How can a small protein grip a helical surface on which greasy and charged side chains lie side by side? The site on this target, a four helix bundle protein from unclassified Candidatus Saccharibacteria, mixes aliphatic and aromatic groups with basic and acidic ones. A binder must cover nonpolar surface without burying charges that lack partners. All structures and binding outcomes here come from computational prediction, and none has been measured.

The target sequence, possibly one domain of the protein, is MTGKIQNFTQLDAWRQSHELVLEVFRHCKKMPQYDSLKQQMERSALSITSNIAEGFGRQSFQDKKHFYIIARGSGYELLNQLIVAKDTGRLGEEEFDKLTQFSLDSTRLIHGLIRSLVKNDNTNS

The starting design, a 68-residue minibinder, is MSEEEEEELEEEIEELIDEAFDAADSGDVPAIRKLLPKITALSRRIGSEEERREIRNATIALRYLESR

Co-folded model of the target and the binder:
């Protein structure tokens, strides 16, 4: 049904986070293969979309909330890593501004998912 | 602190974080400034290091938004 979300790729939170993942990976391709921050950024970014997908597939609001909170935390961790990348010369100012905006937009939409579950959980708990 | 009390505290902190990001979205820097000390103070009562780290990362993001 066109007005009904039936898979996680239709979630705005997932779509924005997926765009963030693509941009992080694009930047990370420019980084040295053995850069430990590269590996942490890639892992943090994938964790965002993976946990949104996992939460979407869960039945209970409590399980969904658990995974969306993990996704949100990974978003905060990635933002911290972007700041480190900028401050250590791995990321230029323009690219930093772009990636942090994507990260903040992703995090905001994940907040929206969590808030919607808290609202529904209050009616059932 | 019981597990139930810690869970309620975690939920309270999450609500404050959400409110702070809402303030950031609307450009309300004074609200962010008011909320951050509350979030930080409450987070010290969380026993889980994993939970504290997640909250710390959120506050780092909020401080960054506050300073821009």
């Amino acid at each position: 049904m066109t007005g009904k979300i039936q898979n996680f790729t239709q979630l705005d939170a997932w779509r924005q986070s997926h765009e963030l993942v693509l941009e992080v990976f694009r930047h990370c391709k420019k980084m040295p293969q053995y850069d430990s921050l590269k590996q942490q950024m890639e892992r943090s970014a994938l964790s965002i979309t993976s946990n949104i997908a996992e939460g979407f597939g869960r039945q209970s609001f409590q399980d969904k909330k658990h995974f969306y909170i993990i996704a949100r935390g990974s978003g905060y961790e990635l933002l911290n890593q972007l700041i480190v990348a900028k401050d250590t010369g791995r990321l230029g100012e323009e690219e930093f501004d772009k990636l942090t905006q994507f990260s903040l937009d992703s995090t905001r939409l994940i907040h929206g998912l969590i808030r919607s579950l808290v609202k529904n959980d209050n009616t059932n708990s | 602190m019981s597990e139930e009390e810690e869970e309620e505290l975690e939920e309270e902190i999450e609500e404050l974080i959400d409110e702070a990001f809402d303030a950031a979205d609307s450009g309300d820097v004074p609200a962010i400034r008011k909320l951050l000390p509350k979030i930080t103070a409450l987070s010290r009562r969380i026993g889980s290091e994993e939970e504290r780290r997640e909250i710390r990362n959120a506050t780092i993001a909020l401080r960054y938004l506050e300073s821009r």

The binder initially presents helices 1 and 3. Its Phe21, Asn57 and Ala58 gather around target Tyr76, while its Glu11, Glu14 and Asp25 pair with target Lys65, Arg72 and Arg108. Each variant is built on the incumbent, the best design so far, and compared with it. Substitutions always refer to the binder.

What happens when E11Q removes a charge from helix 1? Predicted binding is essentially unchanged. Glu11 forms a salt bridge with target Lys65, whereas neutral Gln11 finds no lasting partner. The bridge seems to contribute little, perhaps because water competes for both charges. The starting design remains the incumbent.

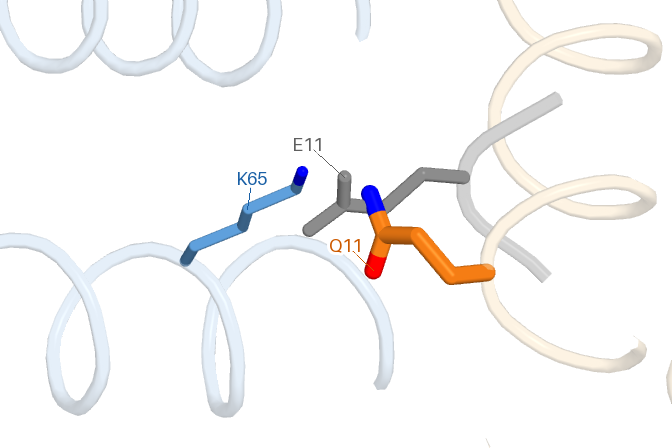
E11Q is shown near target Lys65, with the old side chain gray, the new one orange and target residues blue. Only one of the repeated predictions is pictured each time, with dashes for its possible hydrogen bonds; the discussion ignores those that don't recur across predictions.

What does I60L do in helix 3? The modelled interface holds about level. Ile60 grazes target Asn80 and Ile83, and Leu60 grazes only Asn80. Moving a branch on a side chain so lightly engaged apparently matters little, and Ile60 stays.

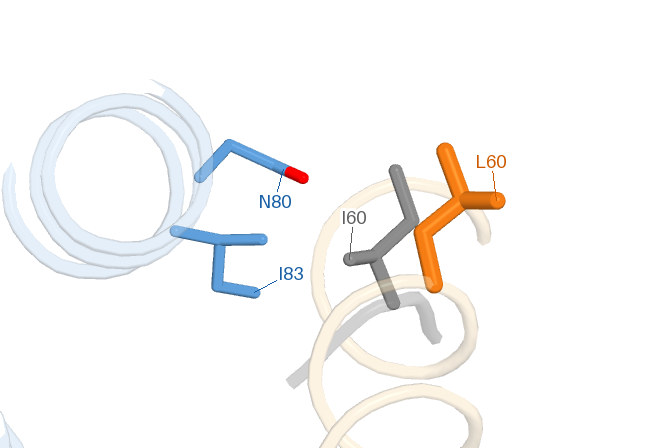
I60L is shown with target Asn80 and Ile83.

How does E11M/A58L/L65H fare? It leaves predicted binding about where it was. Met11 gives up the bridge to target Lys65, Leu58 rests against target Tyr76 as alanine did, and the more polar His65 loses leucine's contact with target Leu104. Binder Ile17 and Phe21 gain contacts with target His111 and Arg108, respectively. Gains and losses may cancel, and nothing is carried forward.

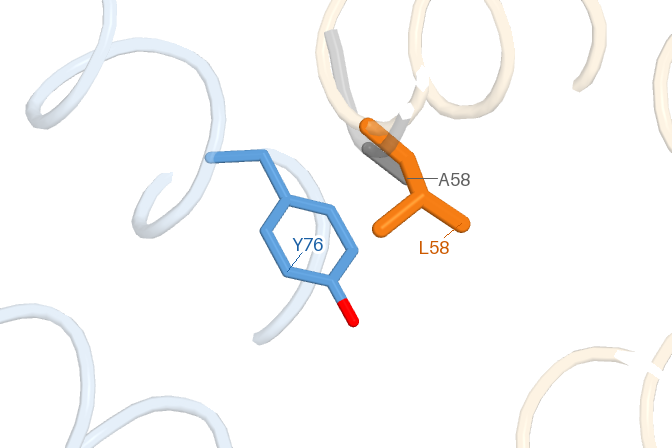
A58L is shown with target Tyr76.

What follows from A61V, in helix 3? The complex is predicted to be about as stable as before. Alanine and valine both lie against target Leu79, so the extra methyl groups appear to fit without finding a new partner. Ala61 is retained.

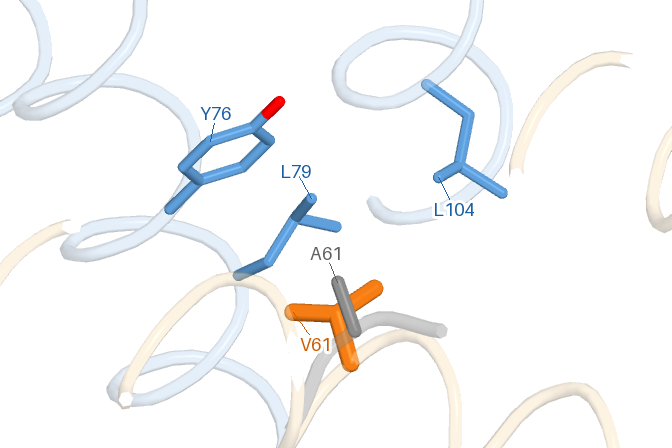
A61V is shown with target Tyr76, Leu79 and Leu104.

What is the effect of E11D/I60M/R68Q? There is no clear change in predicted binding. The shorter Asp11 still reaches target Lys65, and Met60 only brushes target Asn80. At the binder's C-terminus, Gln68 loses arginine's salt bridge to target Asp97, suggesting that this pair is also dispensable. The incumbent stands.

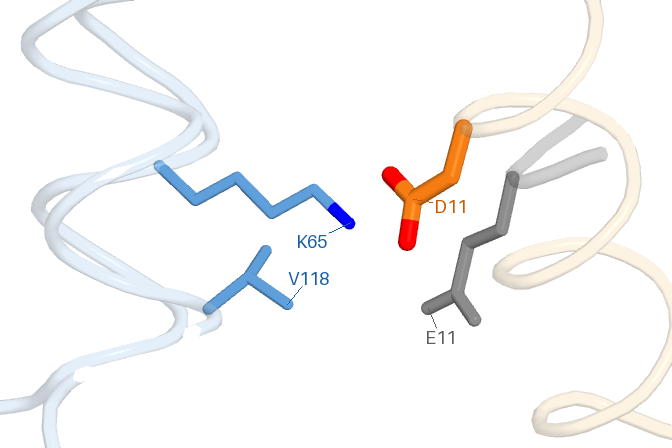
E11D is shown with target Lys65 and Val118.

What if R68W puts an aromatic ring at the C-terminus? The modelled interface neither improves nor deteriorates appreciably. Trp68 trades the bridge to target Asp97 for glancing contact with Thr100, Gln101 and Leu104. The binder shifts, its Asp22 gaining a hydrogen bond to target His111 while its Ala61 leaves target Leu79. The ring seems to find no snug pocket and is not adopted.

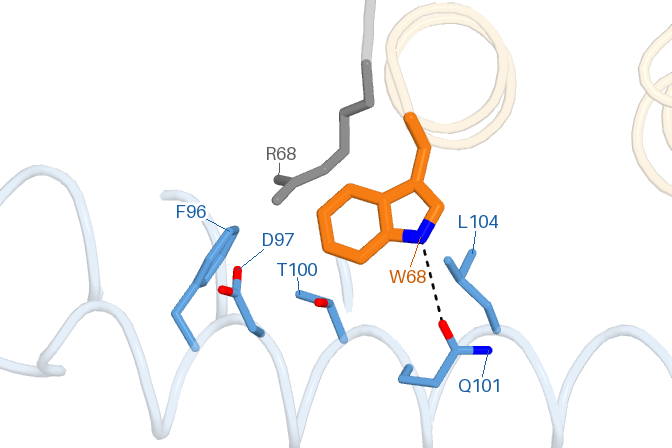
R68W is shown with target Phe96, Asp97, Thr100, Gln101 and Leu104.

How does E50R/N57H/L65M, all in helix 3, compare? Predicted binding stays much the same. Position 50 has no persistent target contact with either charge, and Met65 takes over leucine's contact with target Leu104. His57 keeps asparagine's contacts with target Tyr76 and Glu77 and also reaches Asn80. The wider coverage brings no evident net benefit, so the incumbent remains.

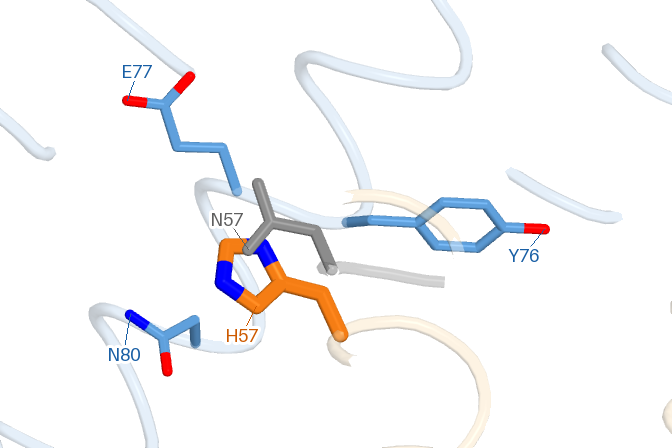
N57H is shown with target Tyr76, Glu77 and Asn80.

What comes of I17E/N57S/Y64M? This variant is predicted to destabilize the complex and has no reliable placement on the target, so its contacts cannot be read. Glu17 puts a charge where isoleucine skirts target Tyr76, Ser57 shortens a side chain lying against Tyr76 and Glu77, and Met64 replaces the ring that covers target Ile83 and Phe96. Any of these could be responsible, and all are dropped.

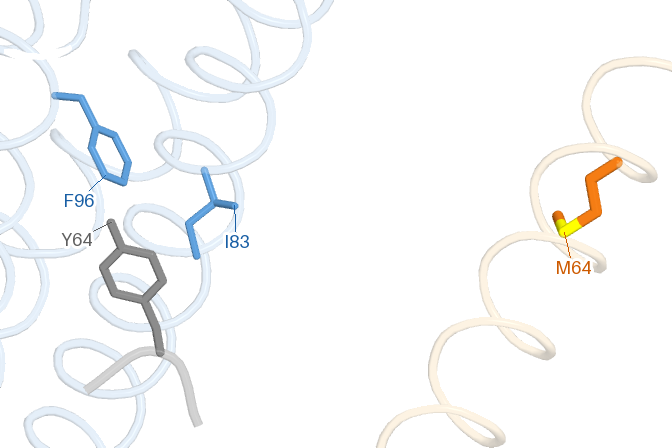
Y64M is shown with target Ile83 and Phe96, with the variant laid onto the earlier design's pose.

Where does D18S/F21W/N57Y lead? Predicted binding is roughly unchanged. In helix 1, Ser18 gives up aspartate's hydrogen bond to target His111 and its contact with Arg115. Trp21 hydrogen-bonds to target Tyr76 and spreads across Thr107, Arg108 and His111, while Tyr57 extends to target Asn80. Larger rings are evidently accommodated, but their gains may be offset by the losses. The variant is set aside.

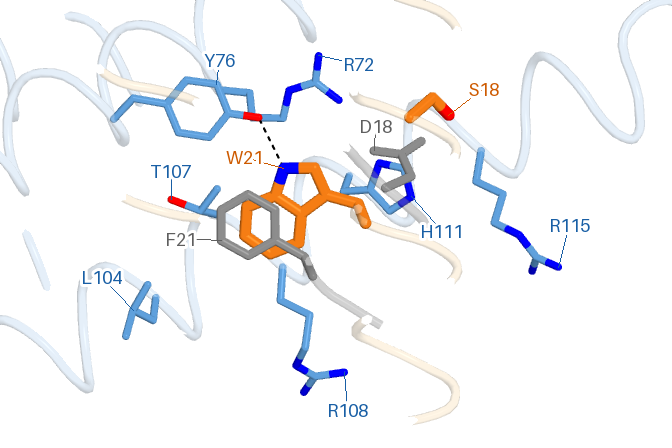
F21W and D18S are shown with target residues including Tyr76, Thr107, Arg108, His111 and Arg115.

What does A24I/D25F/K38E do? The modelled interface is about as good as the incumbent's. Phe25 exchanges aspartate's bridge to target Arg108 for packing against Tyr76, Thr107, Arg108 and His111. Ile24 skims target Tyr76, and position 38, in helix 2, stays out of the interface. The binder shifts, losing the bridge from its Glu14 to target Arg72 and the packing of its Ala58 and Ala61, which may cancel the new ring's contribution. The starting design is still the incumbent.

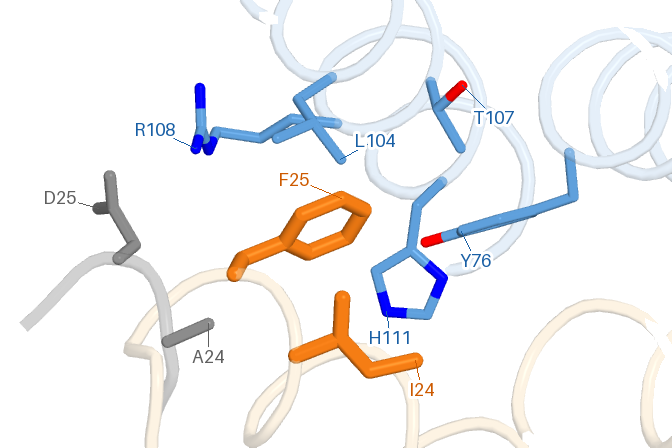
D25F and A24I are shown with target Tyr76, Leu104, Thr107, Arg108 and His111.

What happens with D18L/G27E/N57H? Predicted binding is greatly improved, and the pose shifts. Leu18 abandons aspartate's contacts with target His111 and Arg115 to lie against Val118, a natural nonpolar partner. Glu27, in a loop where glycine made no lasting contact, bridges to target Arg108. His57 covers target Gly73, Tyr76 and Glu77 and now hydrogen-bonds to Glu77.

Elsewhere, binder Phe21 reaches target Arg72 and binder Asp22 hydrogen-bonds to target His111, although the Glu14 bridge is lost. No substitution can take sole credit. N57H also appeared in a neutral variant, without the hydrogen bond, so its value may depend on the pose. This design becomes the incumbent, with all three substitutions.

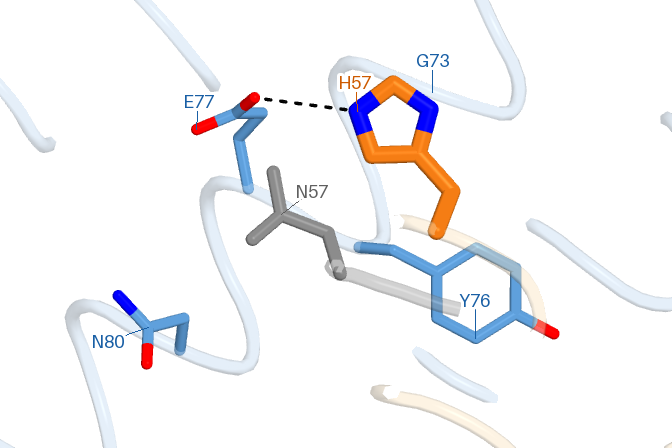
N57H is shown with target Gly73, Tyr76, Glu77 and Asn80.

How does S26E/E54Q/L65M fare? The modelled interface deteriorates, and the binder adopts a different pose. In the incumbent, Glu54 of helix 3 lies against target Ile69 and pairs with Arg72. Neutral Gln54 instead hydrogen-bonds to the backbone of target Gly73. Met65 meets target Leu104 more fully than leucine does, and position 26 remains unengaged. Losing the Arg72 bridge is a plausible cause, though it is not isolated. The variant is discarded.

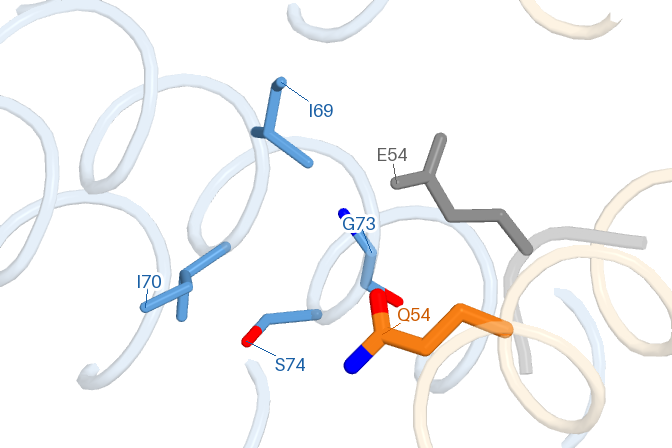
E54Q is shown with target Ile69, Ile70, Gly73 and Ser74, with the old binder laid onto the new pose.

What does D22E do by lengthening an acid in helix 1? It is predicted to destabilize the complex. Like aspartate, Glu22 hydrogen-bonds to target His111 and bridges to Arg115, and it adds packing against His111. Binder Asp25 also gains a bridge to Arg115. These contacts do not explain the decline, although a longer, more flexible side chain may cost more to hold in place. Asp22 stays.

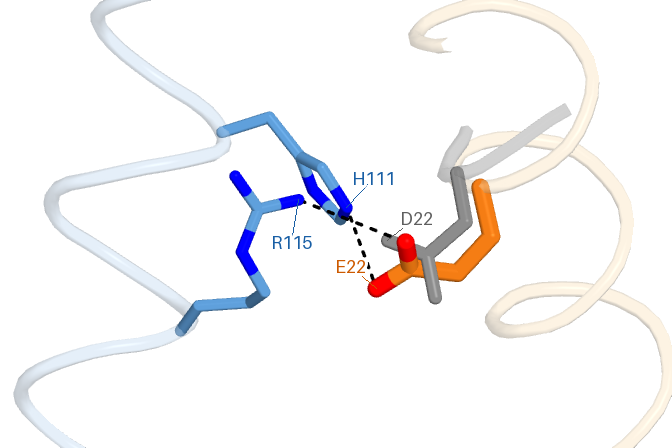
D22E is shown with target His111 and Arg115.

What is the effect of S26D, at the end of helix 1? The substitution is predicted to stabilize the complex, although neither serine nor aspartate makes lasting contact with the target. Binder Glu15 gains a bridge to target Arg115, binder Asp22 adds a backbone hydrogen bond with target His111, and binder Glu50 settles against target Ile69. The bridge from binder Glu27 to target Arg108 disappears.

The effect seems indirect, perhaps a small adjustment in how the helix sits. Negative charge alone is an uncertain explanation, since Glu26 was part of a variant that fared worse. Asp26 is carried forward in the new incumbent.

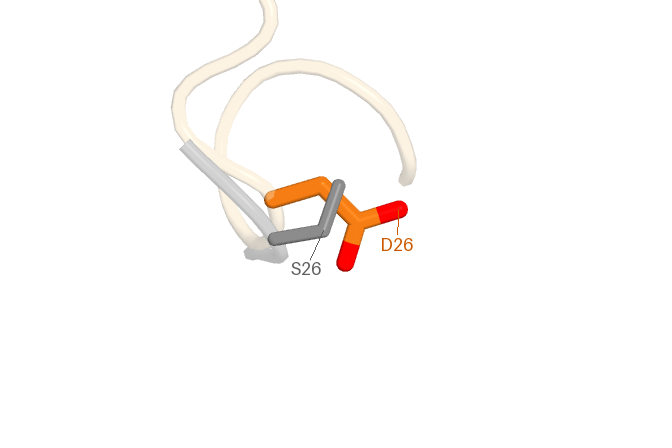
S26D is shown, with no target residue close enough to be drawn.

What follows from L18D/E54Q/A61P? Predicted binding is sharply reduced, and no dependable pose emerges. Asp18 puts a charge where leucine covers target Arg115 and Val118, Gln54 again removes the charge facing target Arg72, and Pro61 replaces an alanine that now touches target Tyr76. Proline lacks the amide hydrogen needed for helical hydrogen bonding and may distort helix 3. The blame cannot be divided, and the incumbent stands.

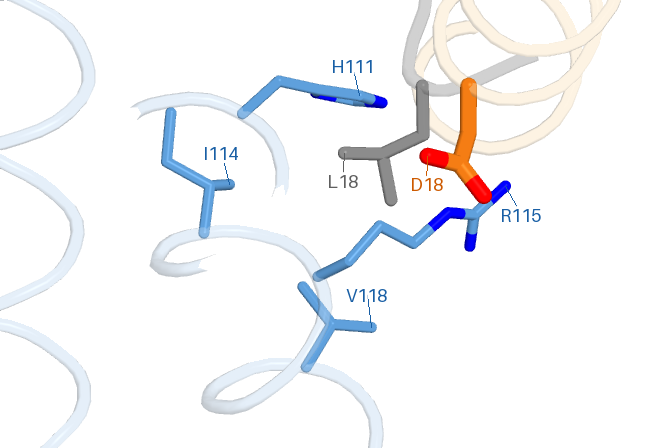
L18D is shown with target His111, Ile114, Arg115 and Val118, with the variant laid onto the earlier design's pose.

What happens when F21N replaces a ring in helix 1 with an amide? The modelled interface gets worse. Phe21 lies against target Arg72, Tyr76 and His111. Asn21 hydrogen-bonds to Arg72 and Tyr76 but no longer packs against the tyrosine, and binder Leu18 and Glu15 lose their contacts. Since tryptophan was tolerated here in an earlier variant, broad aromatic surface probably matters more than polar bonds. Phe21 stays.

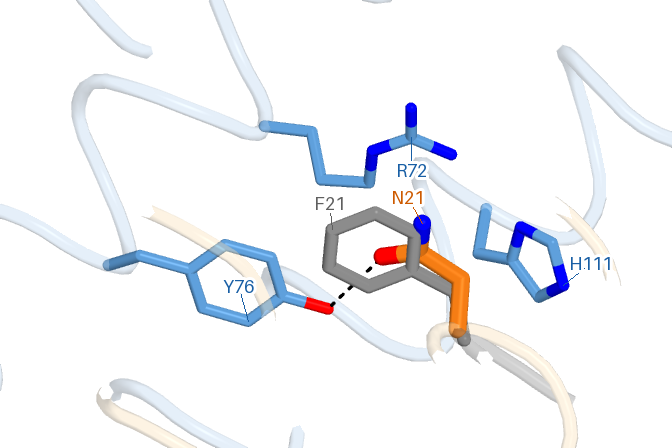
F21N is shown with target Arg72, Tyr76 and His111.

The best design overall is D18L/S26D/G27E/N57H, whose predicted binding is far better than that of the start and whose interface is modelled with confidence.

Its sequence is MSEEEEEELEEEIEELILEAFDAADDEDVPAIRKLLPKITALSRRIGSEEERREIRHATIALRYLESR

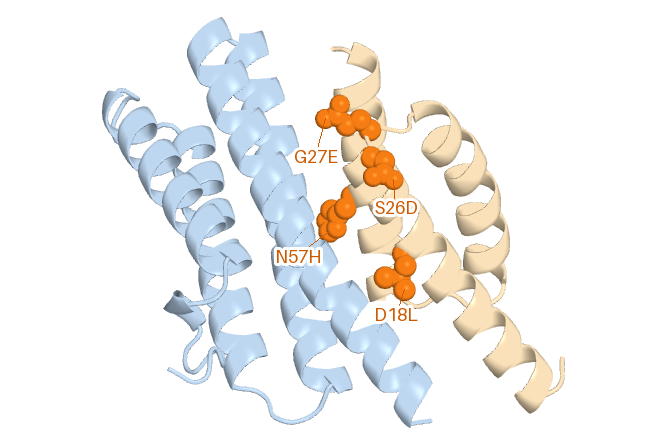
The final complex is shown with the target pale blue, the binder pale orange and the side chains that differ from the start as orange spheres.

What, then, does this target want from a binder? The predictions favor close packing around target Tyr76, supplied by an aromatic binder residue at 21 together with His57, Ile60 and Ala61, with His57 also hydrogen-bonding to target Glu77. On either side, binder Leu18 covers target Val118, and binder Tyr64 covers target Leu79, Ile83, Phe96 and Leu104. Support for Leu18, His57 and Tyr64 comes from contacts and combined substitutions only.

Around this core, the models favor acids facing the target's basic groups: a short Asp22 at His111 and Arg115, Glu15 at Arg115, and probably Glu54 at Arg72. Asp26 helps without a direct contact, while binder positions 11 and 68 appear tolerant in the starting pose. The predictions argue against a small polar residue at 21 or a longer acid at 22 and, less conclusively, against charge at 17 or 18, a neutral residue at 54 and proline at 61. Added bulk or extra contacts alone do not reliably improve predicted binding.